The target is an anti-sigma factor antagonist from an unclassified Marinomonas.

Target sequence: MIMQTQYDEKKHALVIQIEGRFDFSCHKAFKDAYSSVESNCKFELDMTKVTYVDSSALGMLLLLRDYAGGDQGEIVLSHCNDAVEKILRIANFDRLFSLH

Starting nanobody (VHH), numbered sequentially along the chain: QVQLVESGGGLVQAGGSLRLACIASGRSISFFAMAWFRQAPGKEREFVAAINWNGGSTYYGESVKGRFTISRDNAKNTVYLQMNRLKPEDTAVYFCAAGFFAPGTKATEEDVDFWGQGTQVTVSS

The two are predicted to dock like this:
């Protein structure tokens, strides 16, 4: 698993790029990444290279949402592959996150 | 936010059994690994048992292995600890914990995102 961050000045957003499996092993790195910025920041998770998500990943996304202010937060999951997107939509995460 | 509330503690004679329950609210526990910890007076909090998000993998501390069973019912948002053949040294406050732990290994407190308030278990000789 590889996780990289950069702040996108144009979007006023923290971009978190995730590569490989998004599972429990990502917990500390993911939490460190999003907690490095103010909670009112916009968040974009670049999922282009994510190959796998499980229930742990869904839980970690919910914790990010809690950090970002719940319904007040702006979180985008971008470039999910078909399998990952299906998992997210079955869990009704399209109601909680913006999927692009 | 996940709120965890333990119940089922109390006084029991050595050799007896108790079943602890930890009821979660705010969010489904189906996203979390769950664990029980305990803290005896004057001692550090110690790991008791862990169970992965779907119940497929469990792990026990050496002192409780074979006597305690952790289980979960995600439909009821509840985690249980069945404690059999209780000994006076099992006397402690038992805490429910939720987080992200490696399956089949001991949980550490660093990996816990949510703690319950604890329930007292007292085992009399």
């Amino acid at each position: 698993m590889i996780m990289q961050t950069q702040y996108d000045e144009k979007k006023h957003a923290l971009v978190i790029q995730i590569e490989g499996r998004f599972d429990f092993s990502c917990h500390k790195a993911f939490k460190d990444a999003y907690s490095s910025v103010e909670s009112n920041c916009k968040f974009e998770l670049d999922m282009t290279k994510v190959t796998y998500v499980d229930s742990s990943a869904l839980g970690m996304l919910l914790l990010l949402r809690d950090y970002a202010g719940g319904d007040q937060g702006e979180i985008v999951l971008s470039h999910c592959n078909d399998a990952v997107e299906k998992i997210l939509r079955i869990a009704n995460f399209d109601r909680l996150f913006s999927l692009h | 936010q996940v709120q965890l509330v333990e119940s089922g503690g109390g006084l029991v004679q050595a050799g007896g059994s108790l079943r602890l329950a930890c009821i979660a609210s705010g969010r489904s526990i189906s996203f979390f690994a769950m664990a029980w910890f305990r803290q005896a007076p004057g001692k550090e909090r110690e790991f008791v048992a862990a169970i992965n998000w779907n119940g497929g993998s469990t792990y026990y501390g050496e002192s409780v292995k074979g006597r305690f069973t952790i289980s979960r019912d995600n439909a009821k948002n509840t985690v249980y600890l069945q404690m059999n053949r209780l000994k006076p040294e099992d006397t402690a406050v038992y805490f429910c914990a939720a987080g992200f732990f490696a399956p089949g290994t001991k949980a550490t407190e660093e990996d816990v995102d949510f703690w319950g308030q604890g329930t007292q278990v007292t085992v009399s000789s």

All structures and binding outcomes here come from computational predictions, not from measurements.

## Trial 1: Phe101 to Leu

Let's talk about Phe101 to Leu, in the binder's CDR3, where the original ring only grazes target Phe24. The substitution is predicted to hurt binding, so the starting design remains the reference, the best design so far. The variant cannot be placed confidently on the target. So light a contact hardly explains the loss, though the ring may help shape the loop.

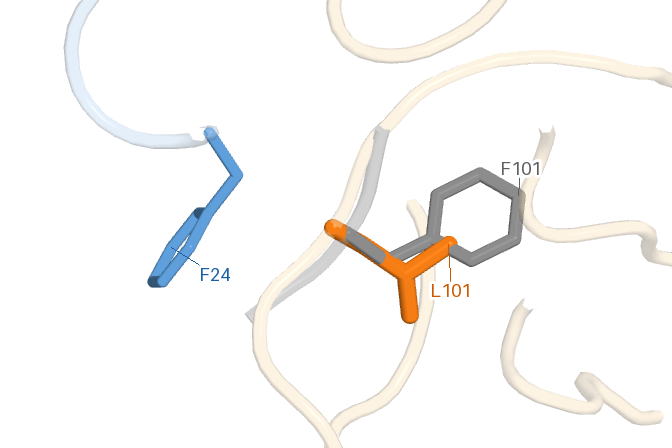
Phe101 to Leu beside target Phe24, with the old side chain in gray, the new one in orange and the target in blue. Dashes in these pictures mark polar contacts in a single prediction; the text follows the consensus of the predictions, so the two can differ.

## Trial 2: Ala102 to Val

Ala102 to Val enlarges a CDR3 residue that rests against target Phe24. Checked in silico, it looks like a downgrade and is dropped. No reliable binding pose emerges, possibly because a branched side chain is too bulky for the space alanine occupies.

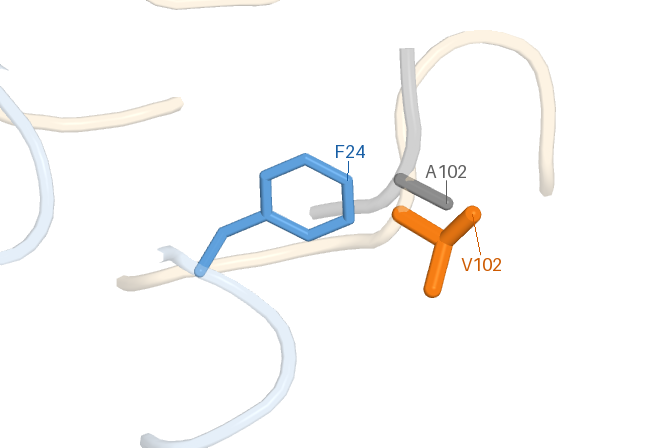
Ala102 to Val, shown with target Phe24.

## Trial 3: Phe31 to Thr

Phe31 to Thr replaces a CDR1 ring that lies across target Leu58, Gly59 and Leu62. It is worth a look because it impairs predicted binding, leaving the reference unchanged. The variant's position on the target is uncertain. A small, polar threonine probably cannot cover this nonpolar stretch of helix as the ring does.

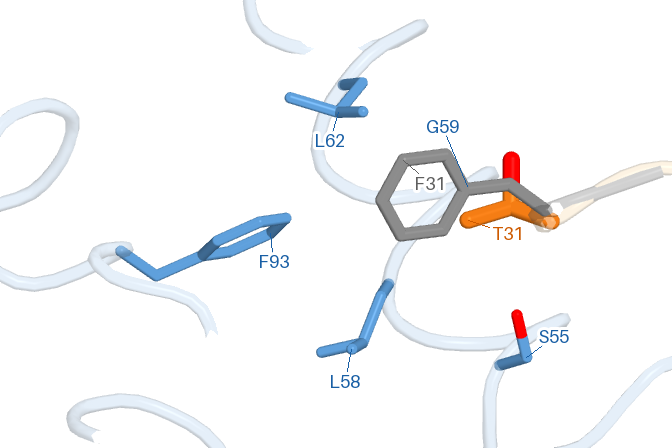
Phe31 to Thr, laid onto the earlier design's pose, with target Ser55, Leu58, Gly59, Leu62 and Phe93.

## Trial 4: Phe32 to Thr

Consider Phe32 to Thr, at the next CDR1 position, where the ring touches target Leu63. It is expected to hurt binding and is not kept. There is no dependable pose to inspect, but losing the ring could cost both hydrophobic contact and support for the loop.

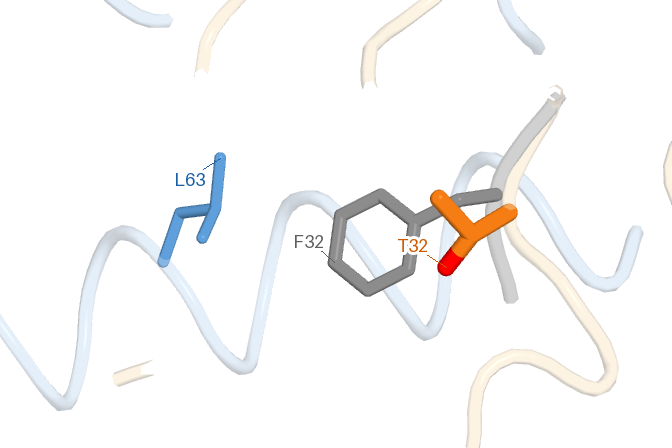
Phe32 to Thr, overlaid on the earlier design's pose, with target Leu63.

## Trial 5: Arg27 to Pro

Arg27 to Pro removes a CDR1 side chain that leans on target Leu62 and forms a salt bridge with target Asp66. In silico, it looks like a step down, and the reference stands. The complex is no longer modelled with confidence. Proline cannot supply the charge pair and also restricts the backbone, and either effect could be responsible.

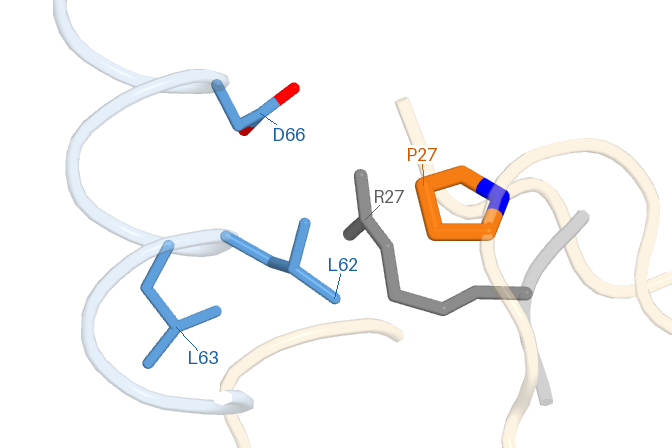
Arg27 to Pro, with target Leu62, Leu63 and Asp66.

## Trial 6: Asp113 to Gly

Asp113 to Gly strips away a CDR3 side chain with three target partners: a hydrogen bond to His27, a salt bridge to Lys31 and packing against Leu63. It deserves a look because it impairs modelled binding, and it is set aside. The prediction settles on no trustworthy pose, which may reflect the missing side chain or a more flexible loop.

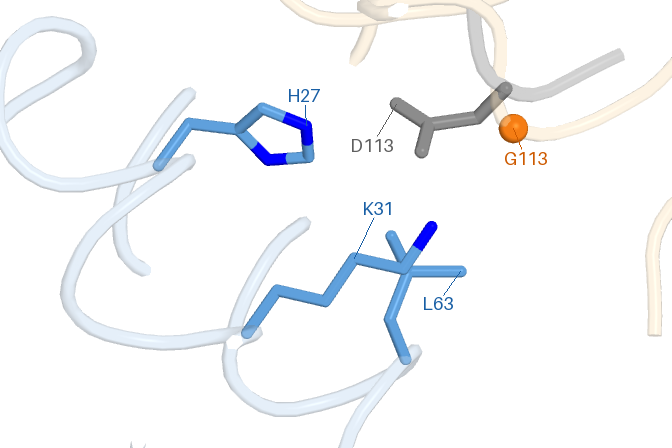
Asp113 to Gly, with target His27, Lys31 and Leu63.

## Trial 7: Asp113 to Ile

Let's turn to Asp113 to Ile, which puts a branched hydrocarbon where aspartate meets target His27, Lys31 and Leu63. It is predicted to help binding greatly and becomes the reference.

Ile113 itself only brushes target His27 and Leu63, but binder Asp111 now hydrogen-bonds to that histidine and packs against it. Binder Ser30 loses its backbone hydrogen bond to target Ser55, and binder Phe31 loses contact with target Gly59. Since glycine also removes the charge and fares worse, neutrality alone is an unlikely explanation. Isoleucine may instead hold CDR3 in a shape that brings Asp111 to the target.

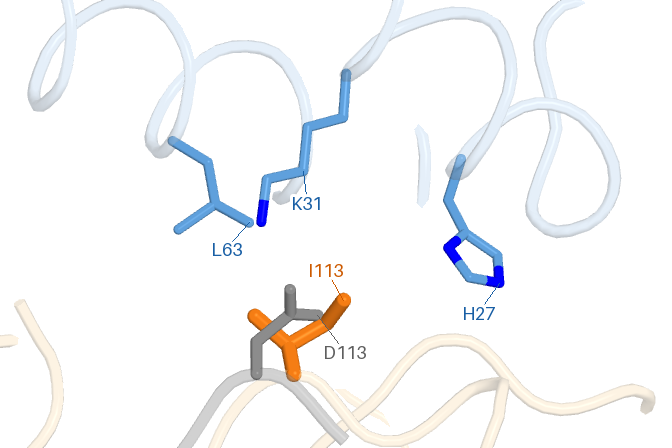
Asp113 to Ile, with target His27, Lys31 and Leu63.

## Trial 8: Phe114 to Tyr

Phe114 to Tyr adds a hydroxyl to a CDR3 ring that sits against target Leu63. Checked computationally, it looks like a wash, so Phe114 stays.

The tyrosine makes only glancing contact with target Leu63 and Asp66. Binder Ser30 and Phe31 recover their respective contacts with target Ser55 and Gly59, while binder Phe32 comes away from target Leu63. These small gains and losses plausibly cancel.

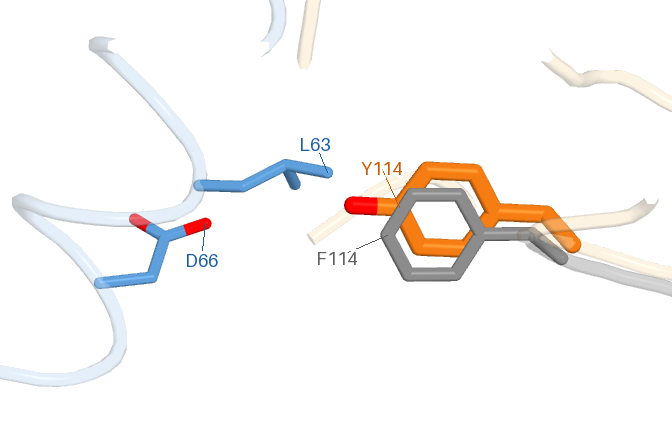
Phe114 to Tyr, with target Leu63 and Asp66.

## Trial 9: Asn54 to Asp

Asn54 to Asp adds a negative charge at a CDR2 position with no consistent target contact. It is worth a look because it improves predicted binding, and it joins Ile113 in the reference.

The new aspartate has no steady partner either. However, binder Phe31 regains target Gly59, and binder Trp53 now packs against the target's own Asp54. The benefit may come from a shift in the loop, although the contacts do not establish a cause.

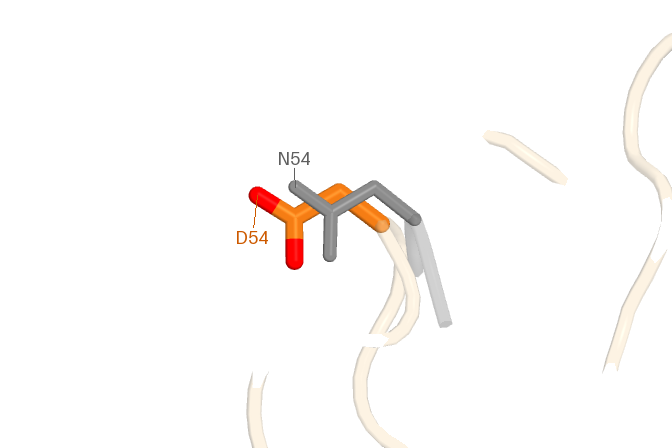
Asn54 to Asp, with no target residue close enough to be drawn.

## Trial 10: Asp111 to Tyr

Let's talk about Asp111 to Tyr. This CDR3 aspartate hydrogen-bonds to and packs against target His27, and it forms a salt bridge with target Lys28. The substitution is predicted to hurt binding badly and is discarded.

Tyr111 finds no lasting contact. Binder Ile113 settles against target His27, but binder Phe100 and Glu110 lose their packing against target Phe24 and Lys28, respectively. The short acid seems to anchor CDR3 in a way that a large neutral ring cannot.

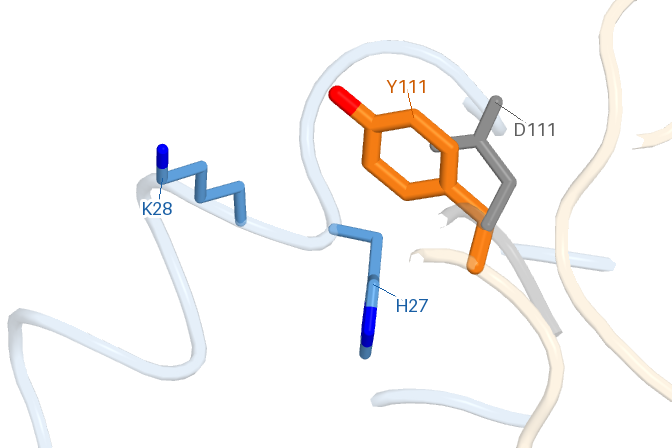
Asp111 to Tyr, with target His27 and Lys28.

## Trial 11: Phe114 to Ile

Phe114 to Ile swaps the CDR3 ring on target Leu63 for a branched aliphatic group. In silico, it looks like a downgrade, and the reference holds.

Ile114 makes no stable target contact, and the backbone hydrogen bond between binder framework residue Gln1 and target Asp66 disappears. Given that tyrosine is tolerated, this position probably needs the reach or flat shape of a ring more than hydrophobicity alone.

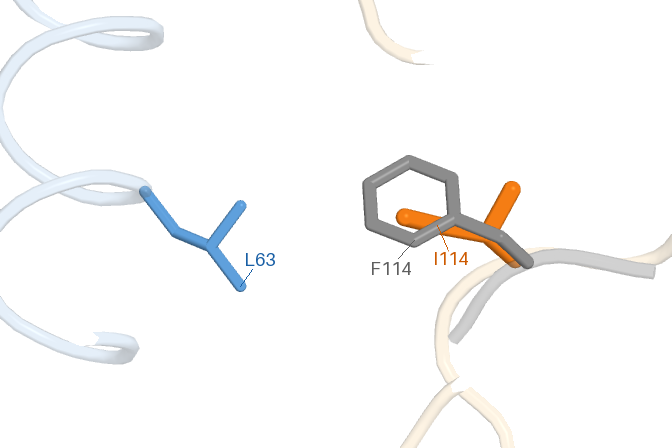
Phe114 to Ile, with target Leu63.

## Trial 12: Phe100 to Asn

Phe100 to Asn replaces a CDR3 ring nestled among target Phe24, His27, Ser56, Gly59, Met60 and Leu63. It merits attention because it severely impairs predicted binding, and it is not carried forward. The variant has no convincing pose. A small polar amide would likely leave this largely nonpolar pocket underfilled and be costly to bury there.

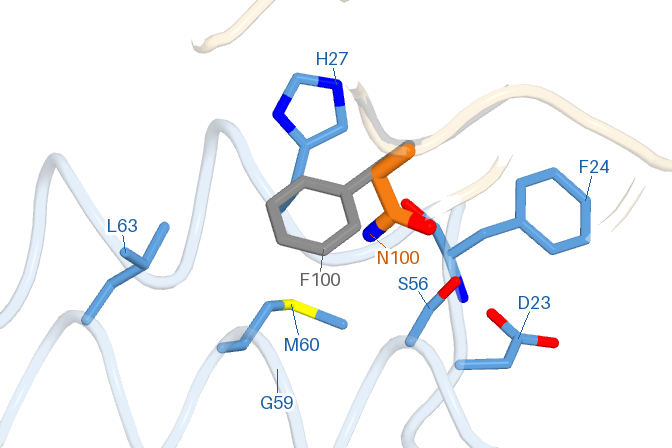
Phe100 to Asn, laid onto the earlier design's pose, with target residues including Phe24, His27, Ser56, Gly59, Met60 and Leu63.

## Trial 13: Trp53 to Asn

Consider Trp53 to Asn, in CDR2, where the indole lies against target Asp54 and Ser55. It is predicted to help binding and enters the reference alongside binder Asp54 and Ile113.

Asn53 hydrogen-bonds to both target Ser55 and Ser56, while binder Phe100 gives up its contact with target Gly59. An amide can both donate and accept hydrogen bonds, which probably suits this polar patch better than a bulky ring does.

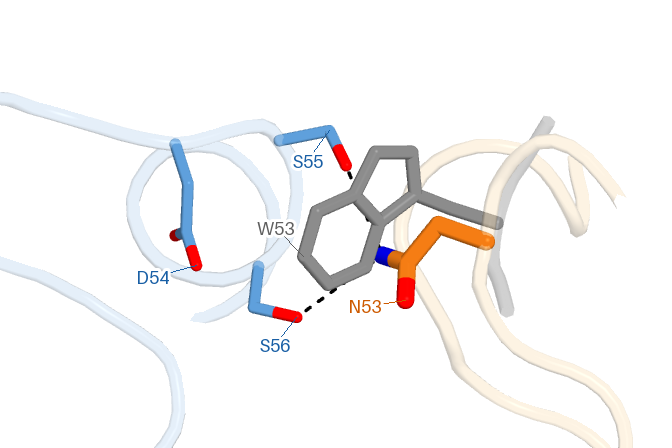
Trp53 to Asn, with target Asp54, Ser55 and Ser56.

## Trial 14: Asn53 to Ser

Asn53 to Ser shortens the CDR2 side chain that now bonds to target Ser55 and Ser56. Checked in silico, it looks like a step down, so Asn53 is retained. The serine keeps only the hydrogen bond to target Ser55. Polarity alone appears insufficient, and engaging both partners may take the longer amide.

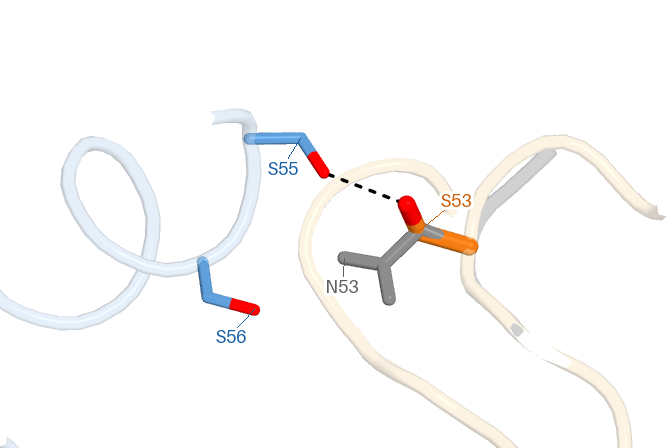
Asn53 to Ser, with target Ser55 and Ser56.

## Trial 15: Glu110 to Ser

Glu110 to Ser removes a CDR3 acid that packs against target Lys28 and forms a salt bridge with it. It is worth a look because it leaves predicted binding about where it was, and the reference keeps Glu110. Ser110 hydrogen-bonds to the same lysine. That may be enough because neighbouring binder Asp111 still offers a negative charge.

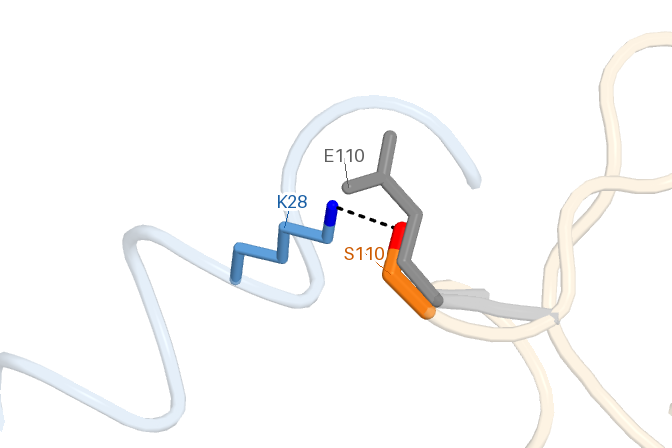
Glu110 to Ser, with target Lys28.

## Trial 16: Pro103 to Ile

Let's turn to Pro103 to Ile, at a CDR3 position that rests on target Phe24. It is expected to hurt binding and is not adopted. Although hydrophobic, Ile103 keeps no regular contact with the target. Proline's constrained backbone may be what holds this part of the loop against the target's ring.

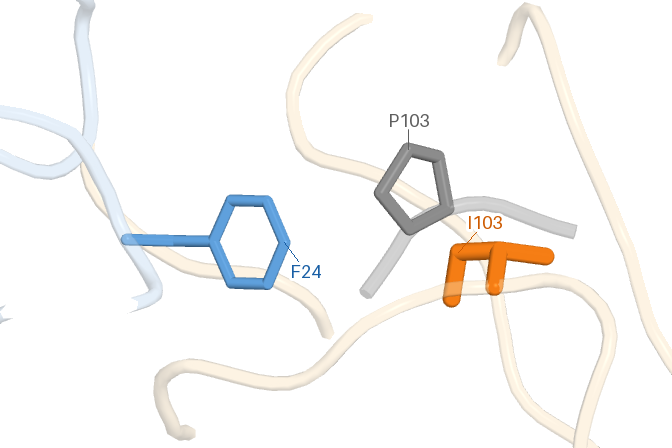
Pro103 to Ile, with target Phe24.

## Trial 17: Asp111 to Ser

Asp111 to Ser puts a small hydroxyl in place of the CDR3 carboxylate that engages target His27 and Lys28. Checked computationally, it looks like a major downgrade, and Asp111 stays.

Ser111 has no consistent partner, and binder Glu110 loses both its packing and its salt bridge with target Lys28. Binder Ile113 again gains contact with target His27 without making up the loss. With small serine and large tyrosine both faring so poorly, the missing carboxylate is a likelier cause than size.

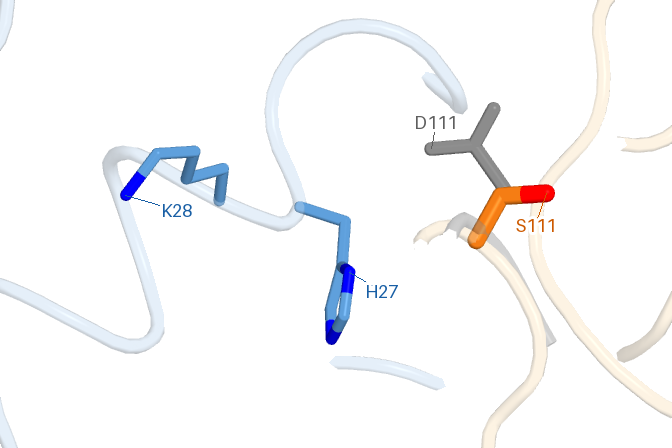
Asp111 to Ser, with target His27 and Lys28.

## The resulting design

The best design overall is the one from trial 13, which carries Trp53 to Asn, Asn54 to Asp and Asp113 to Ile. It is predicted to bind far better than the starting nanobody, and its interface is modelled with confidence.

Final sequence: QVQLVESGGGLVQAGGSLRLACIASGRSISFFAMAWFRQAPGKEREFVAAINNDGGSTYYGESVKGRFTISRDNAKNTVYLQMNRLKPEDTAVYFCAAGFFAPGTKATEEDVIFWGQGTQVTVSS

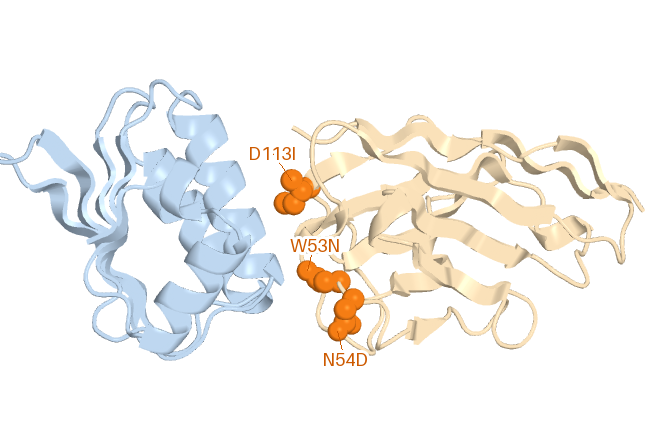
The whole final complex, with the target in pale blue, the binder in pale orange and the side chains that differ from the start as orange spheres.

## What this target wants from a binder

The predictions favor aromatic side chains against the target's nonpolar helical surface. Binder Phe100 sits at the centre, touching target Phe24, His27, Ser56, Met60 and Leu63. Binder Phe31 covers target Leu58, Gly59, Leu62 and Phe93, and binder Phe114 meets target Leu63, with tyrosine an acceptable alternative there. Against target Phe24, the binder's compact Ala102 and Pro103 are preferred to the branched replacements tried.

Around that core, they favor well-matched polar groups. Binder position 111 calls for aspartate facing target His27 and Lys28, and position 53 for asparagine reaching target Ser55 and Ser56. Binder Arg27 pairs with target Asp66, while binder position 110 accepts either glutamate or serine. The binder's Ile113 and Asp54 are favored despite little or no direct contact, perhaps through loop shape.

The predictions argue most strongly against removing the acid at binder position 111 or trading Phe100 for a small polar residue. They also disfavor proline at binder position 27, threonine at 31 or 32, tryptophan or serine in place of Asn53, leucine at 101, glycine at 113 and isoleucine at 114.